# Designing a nanobody against a Chloroflexota receiver protein

The target is a response regulator receiver protein from Chloroflexota, possibly one domain of a longer chain.

Target sequence: MSRPKILIVDDNPVALSLMRDTLELEESYEVLTTSDPREVLQLCREQLPDLVLMDLQMPKMDGYEVTRRLKADARTRDIPVVALTASRLSVEDMGRAMEAGCAGYLQKPVPRSLLLEAVQRYLRRQTTR

The site spans a helix carrying Val91, Met94, Gly95, Met98 and Glu99, a loop and strand running from Gly101 to Tyr105, and the C-terminal stretch around Arg121, Tyr122 and Arg125. The binder is a 115-residue nanobody, numbered sequentially rather than by an antibody scheme.

Starting nanobody: QVQLVESGGGLVQAGGSLRLSCAASGFTYTIDIMAWYRQAPGKEREWVAAIQVILDTTKYADSVKGRFTISRDNAKNTVYLQMNSLKPEDTAVYYCYVNSGRNYWGQGTQVTVSA

This is the structural model for those sequences.
């Protein structure tokens, strides 16, 4: 079976490349990337990633709206979405991320060790029985 | 079934302290985030403090940094909000929030800070 799939959504190509390269060096993950928030819903429906890392502040379609749409669709709503946030968030921005259904948040720039730890922990989430 | 039971609200004079509690039970999935929001009359609900349970980190709204402390009891899935140096501007209904695959909200507890 395939490696866990991780989708990274960020319109900053340097940040995207760095996160992709970090995760790919582990050789444990299949990494998908996009800089176009309009592609995210279709990619999630078609590829069913196990985790989405989502930049909330993108032009054209904000990451809050994309997250709400993922959570409204039965095919994708169980995919955890972790927000990538700017260094300083207003009360409105953080609250909107949680209300949109984000399972967590990471402040950019995300250090390599934190990125690896977060991915492992969010992929290991389980139902409590 | 999911239950969020809030307590600790009330009336306090400015400069005083209150401690809110929210006991969370009935979840079938890992709890990802525990948080407190508040809503003052005529205003939109706003985030106050949150714990990212998976990573065990906290974050605060600027308006409460240094005055409020969020914490949790790992064994009991209970989240607390210690509110010190309270101001009349902190008057609001405070809501417990939990993310566990879905968003869950408490019914709210009133905090009133008199001048």
């Amino acid at each position: 079976m395939s490696r866990p799939k991780i989708l990274i959504v960020d319109d900053n190509p340097v940040a995207l490349s760095l996160m992709r390269d970090t995760l790919e060096l582990e050789e444990s993950y299949e990494v998908l990337t996009t800089s176009d928030p309009r592609e995210v819903l279709q990619l999630c429906r078609e590829q069913l990633p196990d985790l989405v890392l989502m930049d909330l502040q993108m032009p054209k379609m904000d990451g809050y709206e994309v997250t709400r749409r993922l959570k409204a669709d039965a095919r994708t709503r169980d995919i955890p979405v972790v927000a990538l946030t700017a260094s300083r968030l207003s009360v409105e921005d953080m609250g909107r991320a949680m209300e949109a259904g984000c399972a967590g948040y990471l402040q950019k720039p995300v250090p390599r060790s934190l990125l690896l730890e977060a991915v492992q922990r969010y992929l290991r989430r389980q139902t409590t029985r | 079934q999911v239950q969020l039971v809030e307590s600790g609200g009330g009336l306090v004079q400015a400069g005083g302290s209150l401690r809110l509690s929210c006991a969370a039970s009935g979840f079938t999935y890992t709890i990802d985030i525990m948080a407190w929001y508040r809503q003052a009359p005529g205003k939109e609900r706003e985030w106050v403090a949150a714990i990212q349970v998976i990573l065990d980190t906290t974050k605060y709204a600027d308006s409460v940094k240094g005055r409020f402390t969020i914490s949790r009891d790992n064994a009991k899935n209970t989240v607390y909000l210690q509110m010190n140096s309270l101001k009349p501007e902190d008057t609001a209904v405070y809501y417990c929030y939990v993310n566990s695959g879905r968003n869950y909200w408490g019914q709210g507890t009133q905090v009133t800070v008199s001048a």

Every structure and binding effect described here comes from computation, not experiment. Each mutant is compared with the parent sequence, meaning the best design up to that point.

## 1. Y29F

The binder's Tyr29, in CDR1, rests against target Thr127. What happens when its ring loses the hydroxyl?

Result: Y29F is predicted to be beneficial and enters the parent sequence. Phe29 lies against the same threonine, so the contacts do not explain the gain.

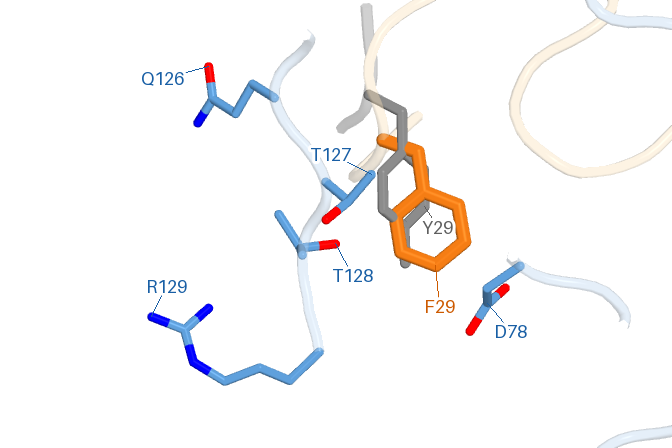
Y29F near target Thr127 and Thr128, with the old side chain in gray, the new one in orange and target residues in blue. Here and below, any dashes link polar atoms that lie close in one sampled model; the text goes by what most predictions agree on, which may be fewer bonds.

## 2. K59D/G101H

In the binder, Lys59 of CDR2 lies against target Met94, while Gly101 of CDR3 only grazes target Lys71 and Arg77. How does an aspartate and histidine pair compare?

Result: The pair is expected to enhance affinity, and both mutations are carried forward. Asp59 packs against and hydrogen-bonds to target Tyr105. His101 hydrogen-bonds to target Asp78 and Arg125, also touching the former. These polar links may outweigh the contacts lost by binder Ile33 and Gln52, though neither mutation can be credited alone.

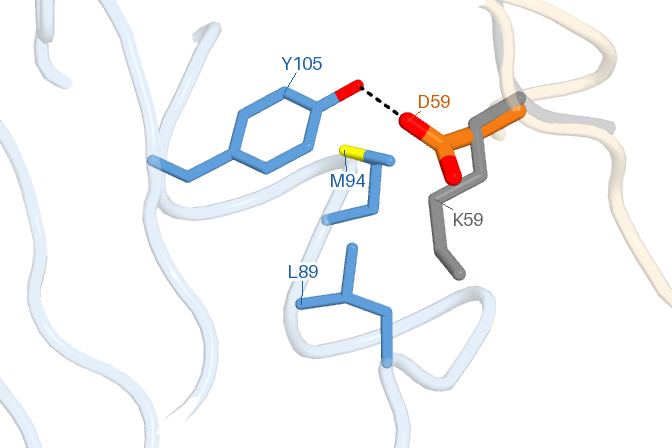
K59D beside target Leu89, Met94 and Tyr105.

## 3. Q52E

The binder's Gln52, in CDR2, sits against target Tyr105 and hydrogen-bonds to its backbone. Can glutamate, similar in shape but charged, do the same job?

Result: Q52E is predicted to weaken binding sharply and is dropped. Glu52 touches target Gly104 and hydrogen-bonds to Tyr122, but both it and binder Asp59 lose hold of target Tyr105. Glutamate lacks the amide's hydrogen-bond donor, and its charge is probably costly beside the target strand.

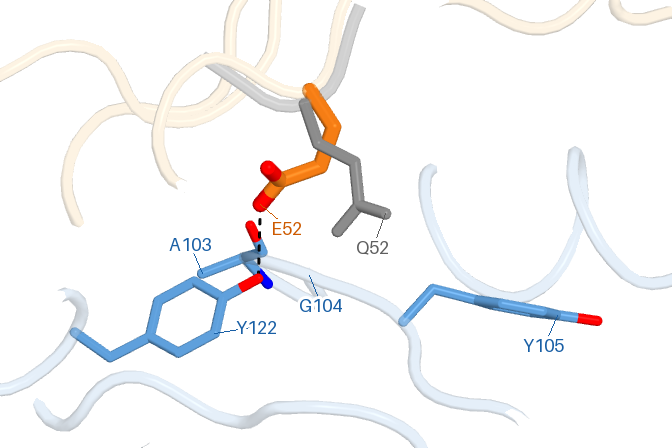
Q52E with target Gly104, Tyr105 and Tyr122.

## 4. N103I

Binder Asn103, in CDR3, hydrogen-bonds to the backbone of target Met98 and Glu99. What follows if nonpolar isoleucine takes its place?

Result: N103I is predicted to strengthen binding and joins the parent sequence. Ile103 nestles against target Glu99 and Gly101, while a backbone bond between binder Thr28 and target Thr128 disappears. Asparagine's bonds may have been worth little, since polar groups must give up water to form them.

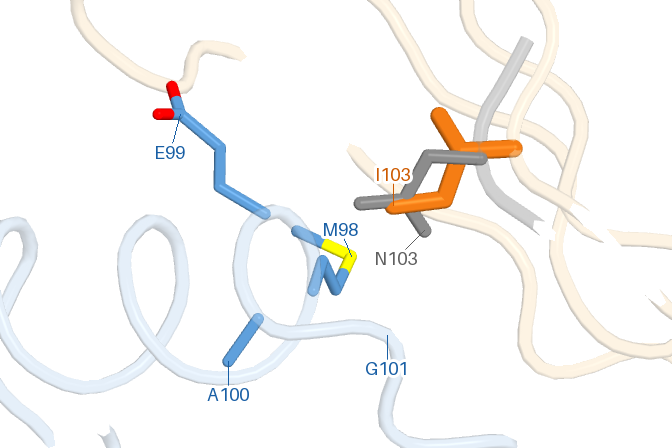
N103I beside target Met98, Glu99 and Gly101.

## 5. I54Y

The binder's Ile54, in CDR2, touches target Arg121, Tyr122 and Arg125, and its backbone hydrogen-bonds to Arg121. How does tyrosine fare here?

Result: I54Y is predicted to be strongly deleterious, so isoleucine stays. The mutant cannot be placed reliably on the target. A long, rigid ring may simply not fit among these three large side chains.

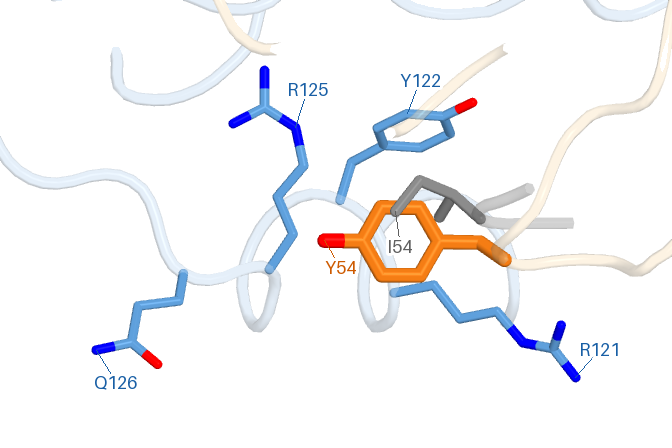
I54Y laid onto the parent's pose, among target Arg121, Tyr122 and Arg125.

## 6. T30S/Q52Y

Binder Thr30, in CDR1, leans on target Arg125, and binder Gln52 bonds to the backbone of target Tyr105. What comes of shrinking the first and making the second aromatic?

Result: This mutant is expected to reduce affinity greatly and is set aside. Ser30 only brushes target Arg125 and Thr128. Tyr52 still touches target Tyr105 but lacks the backbone bond, and binder Asp59 loses its packing against target Met94 and Tyr105. The resemblance to Q52E points toward position 52, although T30S may contribute.

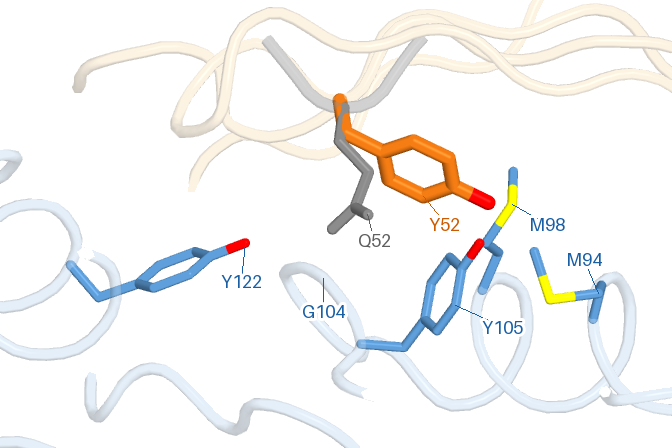
Q52Y with target Met94, Met98, Tyr105 and Tyr122.

## 7. A35Q/N99S

The binder's Ala35, in CDR1, touches target Met98, and its Asn99, in CDR3, hydrogen-bonds to the backbone of target Gly101 and Cys102. What do a longer side chain at 35 and a shorter one at 99 bring?

Result: Together they are predicted to weaken binding severely, and neither is kept. No dependable binding pose emerges. Glutamine could crowd the methionine and serine could fall short of the loop, but the two effects cannot be separated.

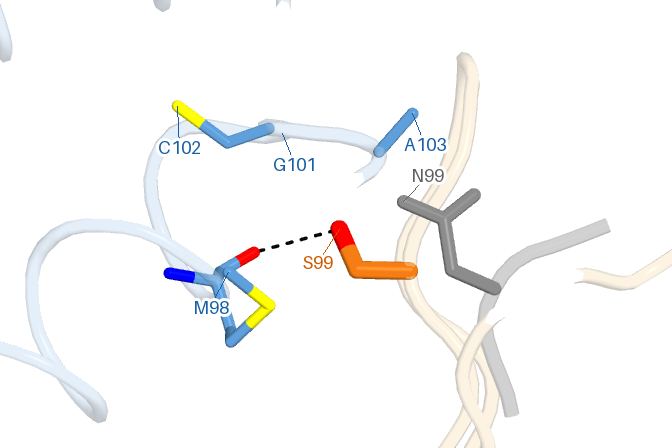
N99S near target Met98, Gly101 and Cys102.

## 8. Y97F

Binder Tyr97, in CDR3, lies against target Met98 and hydrogen-bonds to its backbone. Does the hydroxyl matter?

Result: Y97F is predicted to be neutral, leaving the parent sequence unchanged. Phe97 keeps the packing without the bond, amid a few contact changes elsewhere. The ring appears to be the useful part.

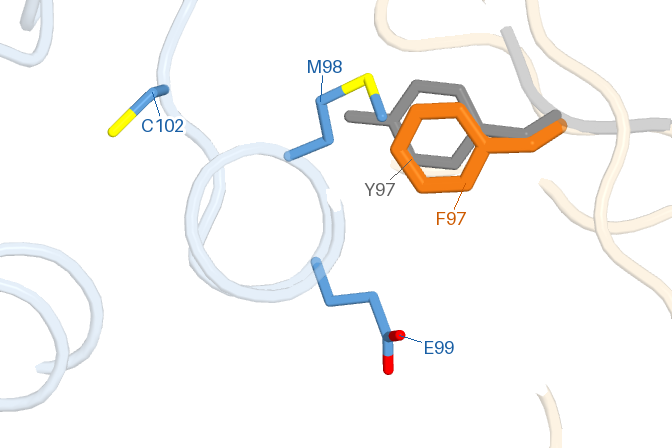
Y97F beside target Met98, Glu99 and Cys102.

## 9. I103S

The binder's Ile103 rests on target Glu99 and Gly101. What is the effect of a small, polar serine?

Result: I103S is expected to reduce affinity and is not adopted. Ser103 hardly reaches target Met98 and Gly101, and binder Asn99 loses its bond to target Cys102. A nonpolar side chain at 103 may help hold CDR3 against the target loop.

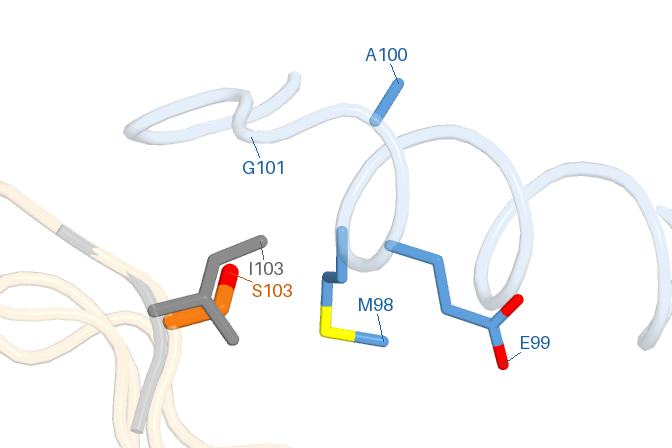
I103S near target Met98, Glu99 and Gly101.

## 10. A35L

Binder Ala35 meets target Met98 with just a methyl group. What does the larger hydrophobic side chain of leucine do?

Result: A35L is predicted to be highly deleterious, and alanine remains. Leu35 still touches Met98, but the nanobody shifts on the target. Binder Thr30 and Asp32 lose their packing against target Arg125, turning toward Arg121 and Tyr122 respectively. The extra bulk probably pushes the binder out of its seat.

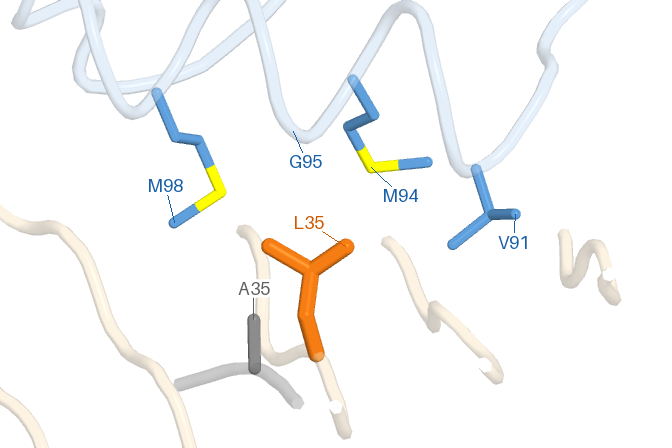
A35L facing target Val91, Met94, Gly95 and Met98.

## 11. I103V

Binder Ile103 contacts target Glu99 and Gly101. How does valine, one carbon smaller, compare?

Result: The mutation is predicted to be neutral, and isoleucine is retained. Val103 makes only glancing contact with target Met98, Glu99 and Gly101. Since serine's contact is also faint, the branched, nonpolar character shared by valine and isoleucine may count for more than direct packing.

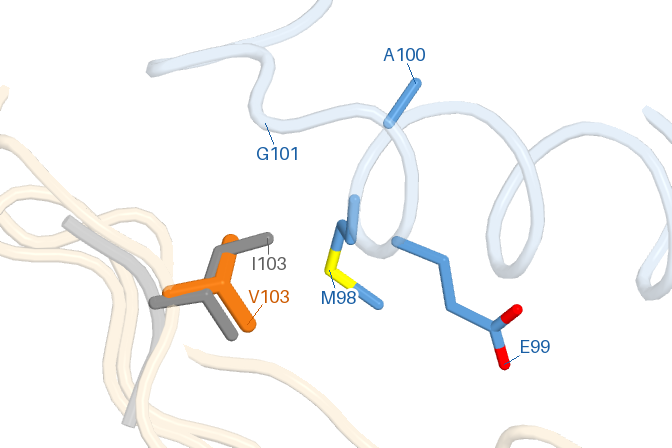
I103V alongside target Met98, Glu99 and Gly101.

## 12. R102S

The binder's Arg102, in CDR3, sits near target Arg77, bringing two positive charges together. What changes with an uncharged serine?

Result: R102S is expected to leave affinity about the same and is not carried forward. Ser102 hydrogen-bonds to Arg77, and the backbone of binder Leu55 gains a bond to target Arg121. The repulsion was perhaps mild, as flexible arginines can move apart and be screened by water.

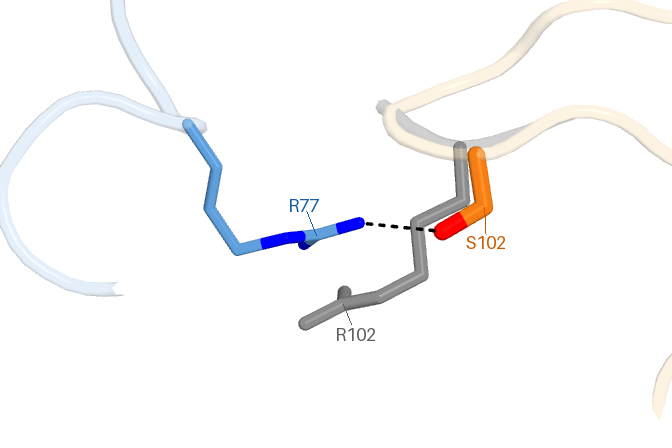
R102S next to target Arg77.

## 13. L55F/H101Y

Binder Leu55, in CDR2, touches target Ala118 and Tyr122, while binder His101 packs against and hydrogen-bonds to target Asp78. How do larger rings at both positions perform?

Result: The combination is predicted to weaken binding, so the parent sequence stands. Phe55 reaches further, adding target Leu106, Leu114 and Glu117. Tyr101 touches target Asp78 and Arg125 without the hydrogen bond. Binder Arg102 gains a salt bridge to Asp78, but binder Asp32 and Ile54 lose packing on Arg125, and binder Tyr37 on Met98. New contacts at the edges may come at the expense of central ones.

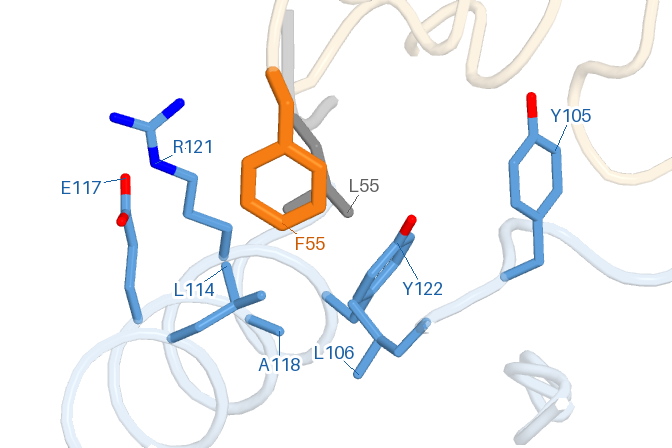
L55F, from L55F/H101Y, among target Leu106, Leu114, Glu117, Ala118 and Tyr122.

## 14. F29G/L55F

In the current parent, binder Phe29 lies on target Thr128, and binder Leu55 on target Ala118 and Tyr122. What if the first loses its ring while the second gains one?

Result: This pairing is predicted to be deleterious and is discarded. Gly29 merely skims target residues 126 to 128, while Phe55 again spreads over a wider patch. Phe55 is common to this mutant and the last, which casts suspicion on it, but glycine could also loosen CDR1.

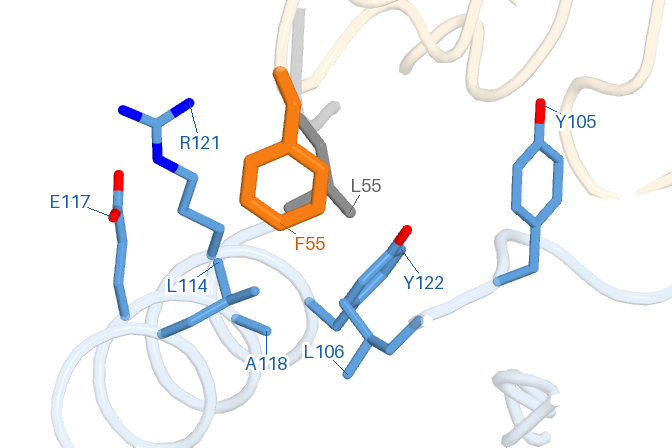
L55F, from F29G/L55F, with target Leu106, Leu114, Ala118, Arg121 and Tyr122.

## 15. F29H

Binder Phe29 touches Thr128, near the end of the target chain. How does the smaller, more polar ring of histidine behave?

Result: F29H is predicted to be neutral, and phenylalanine stays. His29 has no consistent contact with the target, which suggests that packing on this tail is dispensable. The earlier advantage over tyrosine remains unexplained.

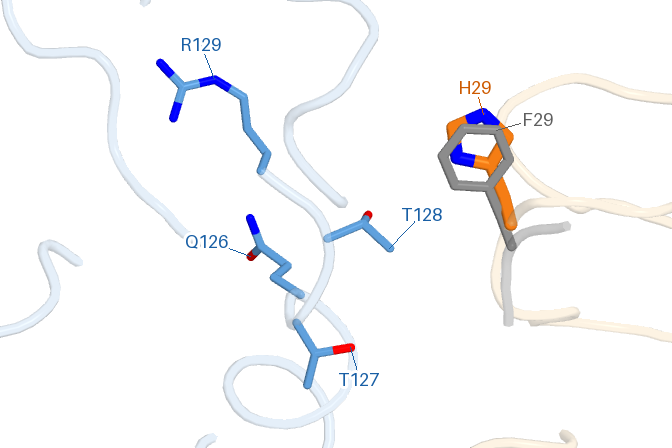
F29H near target Gln126, Thr127 and Thr128.

## 16. N99L

The binder's Asn99 hydrogen-bonds to the backbone of target Gly101 and Cys102. Can leucine, nonpolar and of similar size, stand in?

Result: N99L is expected to reduce affinity drastically and is rejected. As with A35Q/N99S, no trustworthy pose is found. Leucine's side chain cannot hydrogen-bond, so it probably leaves the loop's backbone groups covered but without partners.

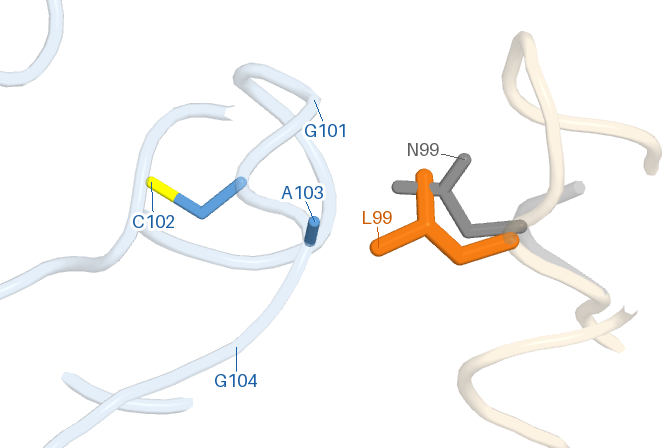
N99L overlaid on the parent's pose, beside target Gly101, Cys102 and Ala103.

## What does this target want from a binder?

The best design carries Y29F/K59D/G101H/N103I. It is predicted to bind far better than the starting nanobody, with a confidently modelled interface.

Final sequence: QVQLVESGGGLVQAGGSLRLSCAASGFTFTIDIMAWYRQAPGKEREWVAAIQVILDTTDYADSVKGRFTISRDNAKNTVYLQMNSLKPEDTAVYYCYVNSHRIYWGQGTQVTVSA

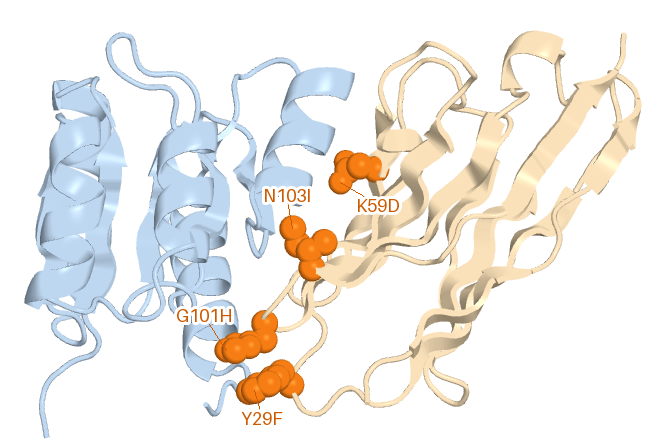
The final complex, with the target in pale blue, the binder in pale orange and the side chains that differ from the start as orange spheres.

The modelled interface centres on target Met98, enclosed by binder Ile33, Ala35, Tyr37, Trp47, Ala50 and Tyr97. Salt bridges join binder Asp32 to target Arg125 and binder Arg45 to target Glu99. Apart from 35 and 97, these positions are untested.

In the binder, the predictions favor a small residue at 35, an aromatic ring at 97, and neutral amides at 52 and 99 to bond with the target's backbone. They also favor isoleucine at 54, isoleucine or valine at 103, and Asp59 and His101 as a pair. There is more latitude at the rim, where phenylalanine or histidine serves at 29 and arginine or serine at 102.

The predictions argue against added bulk at 35 or 54, a negative charge at 52, leucine at 99 and serine at 103. Phenylalanine at 55 is doubtful, though never tested alone: touching more of this target does not by itself raise predicted affinity.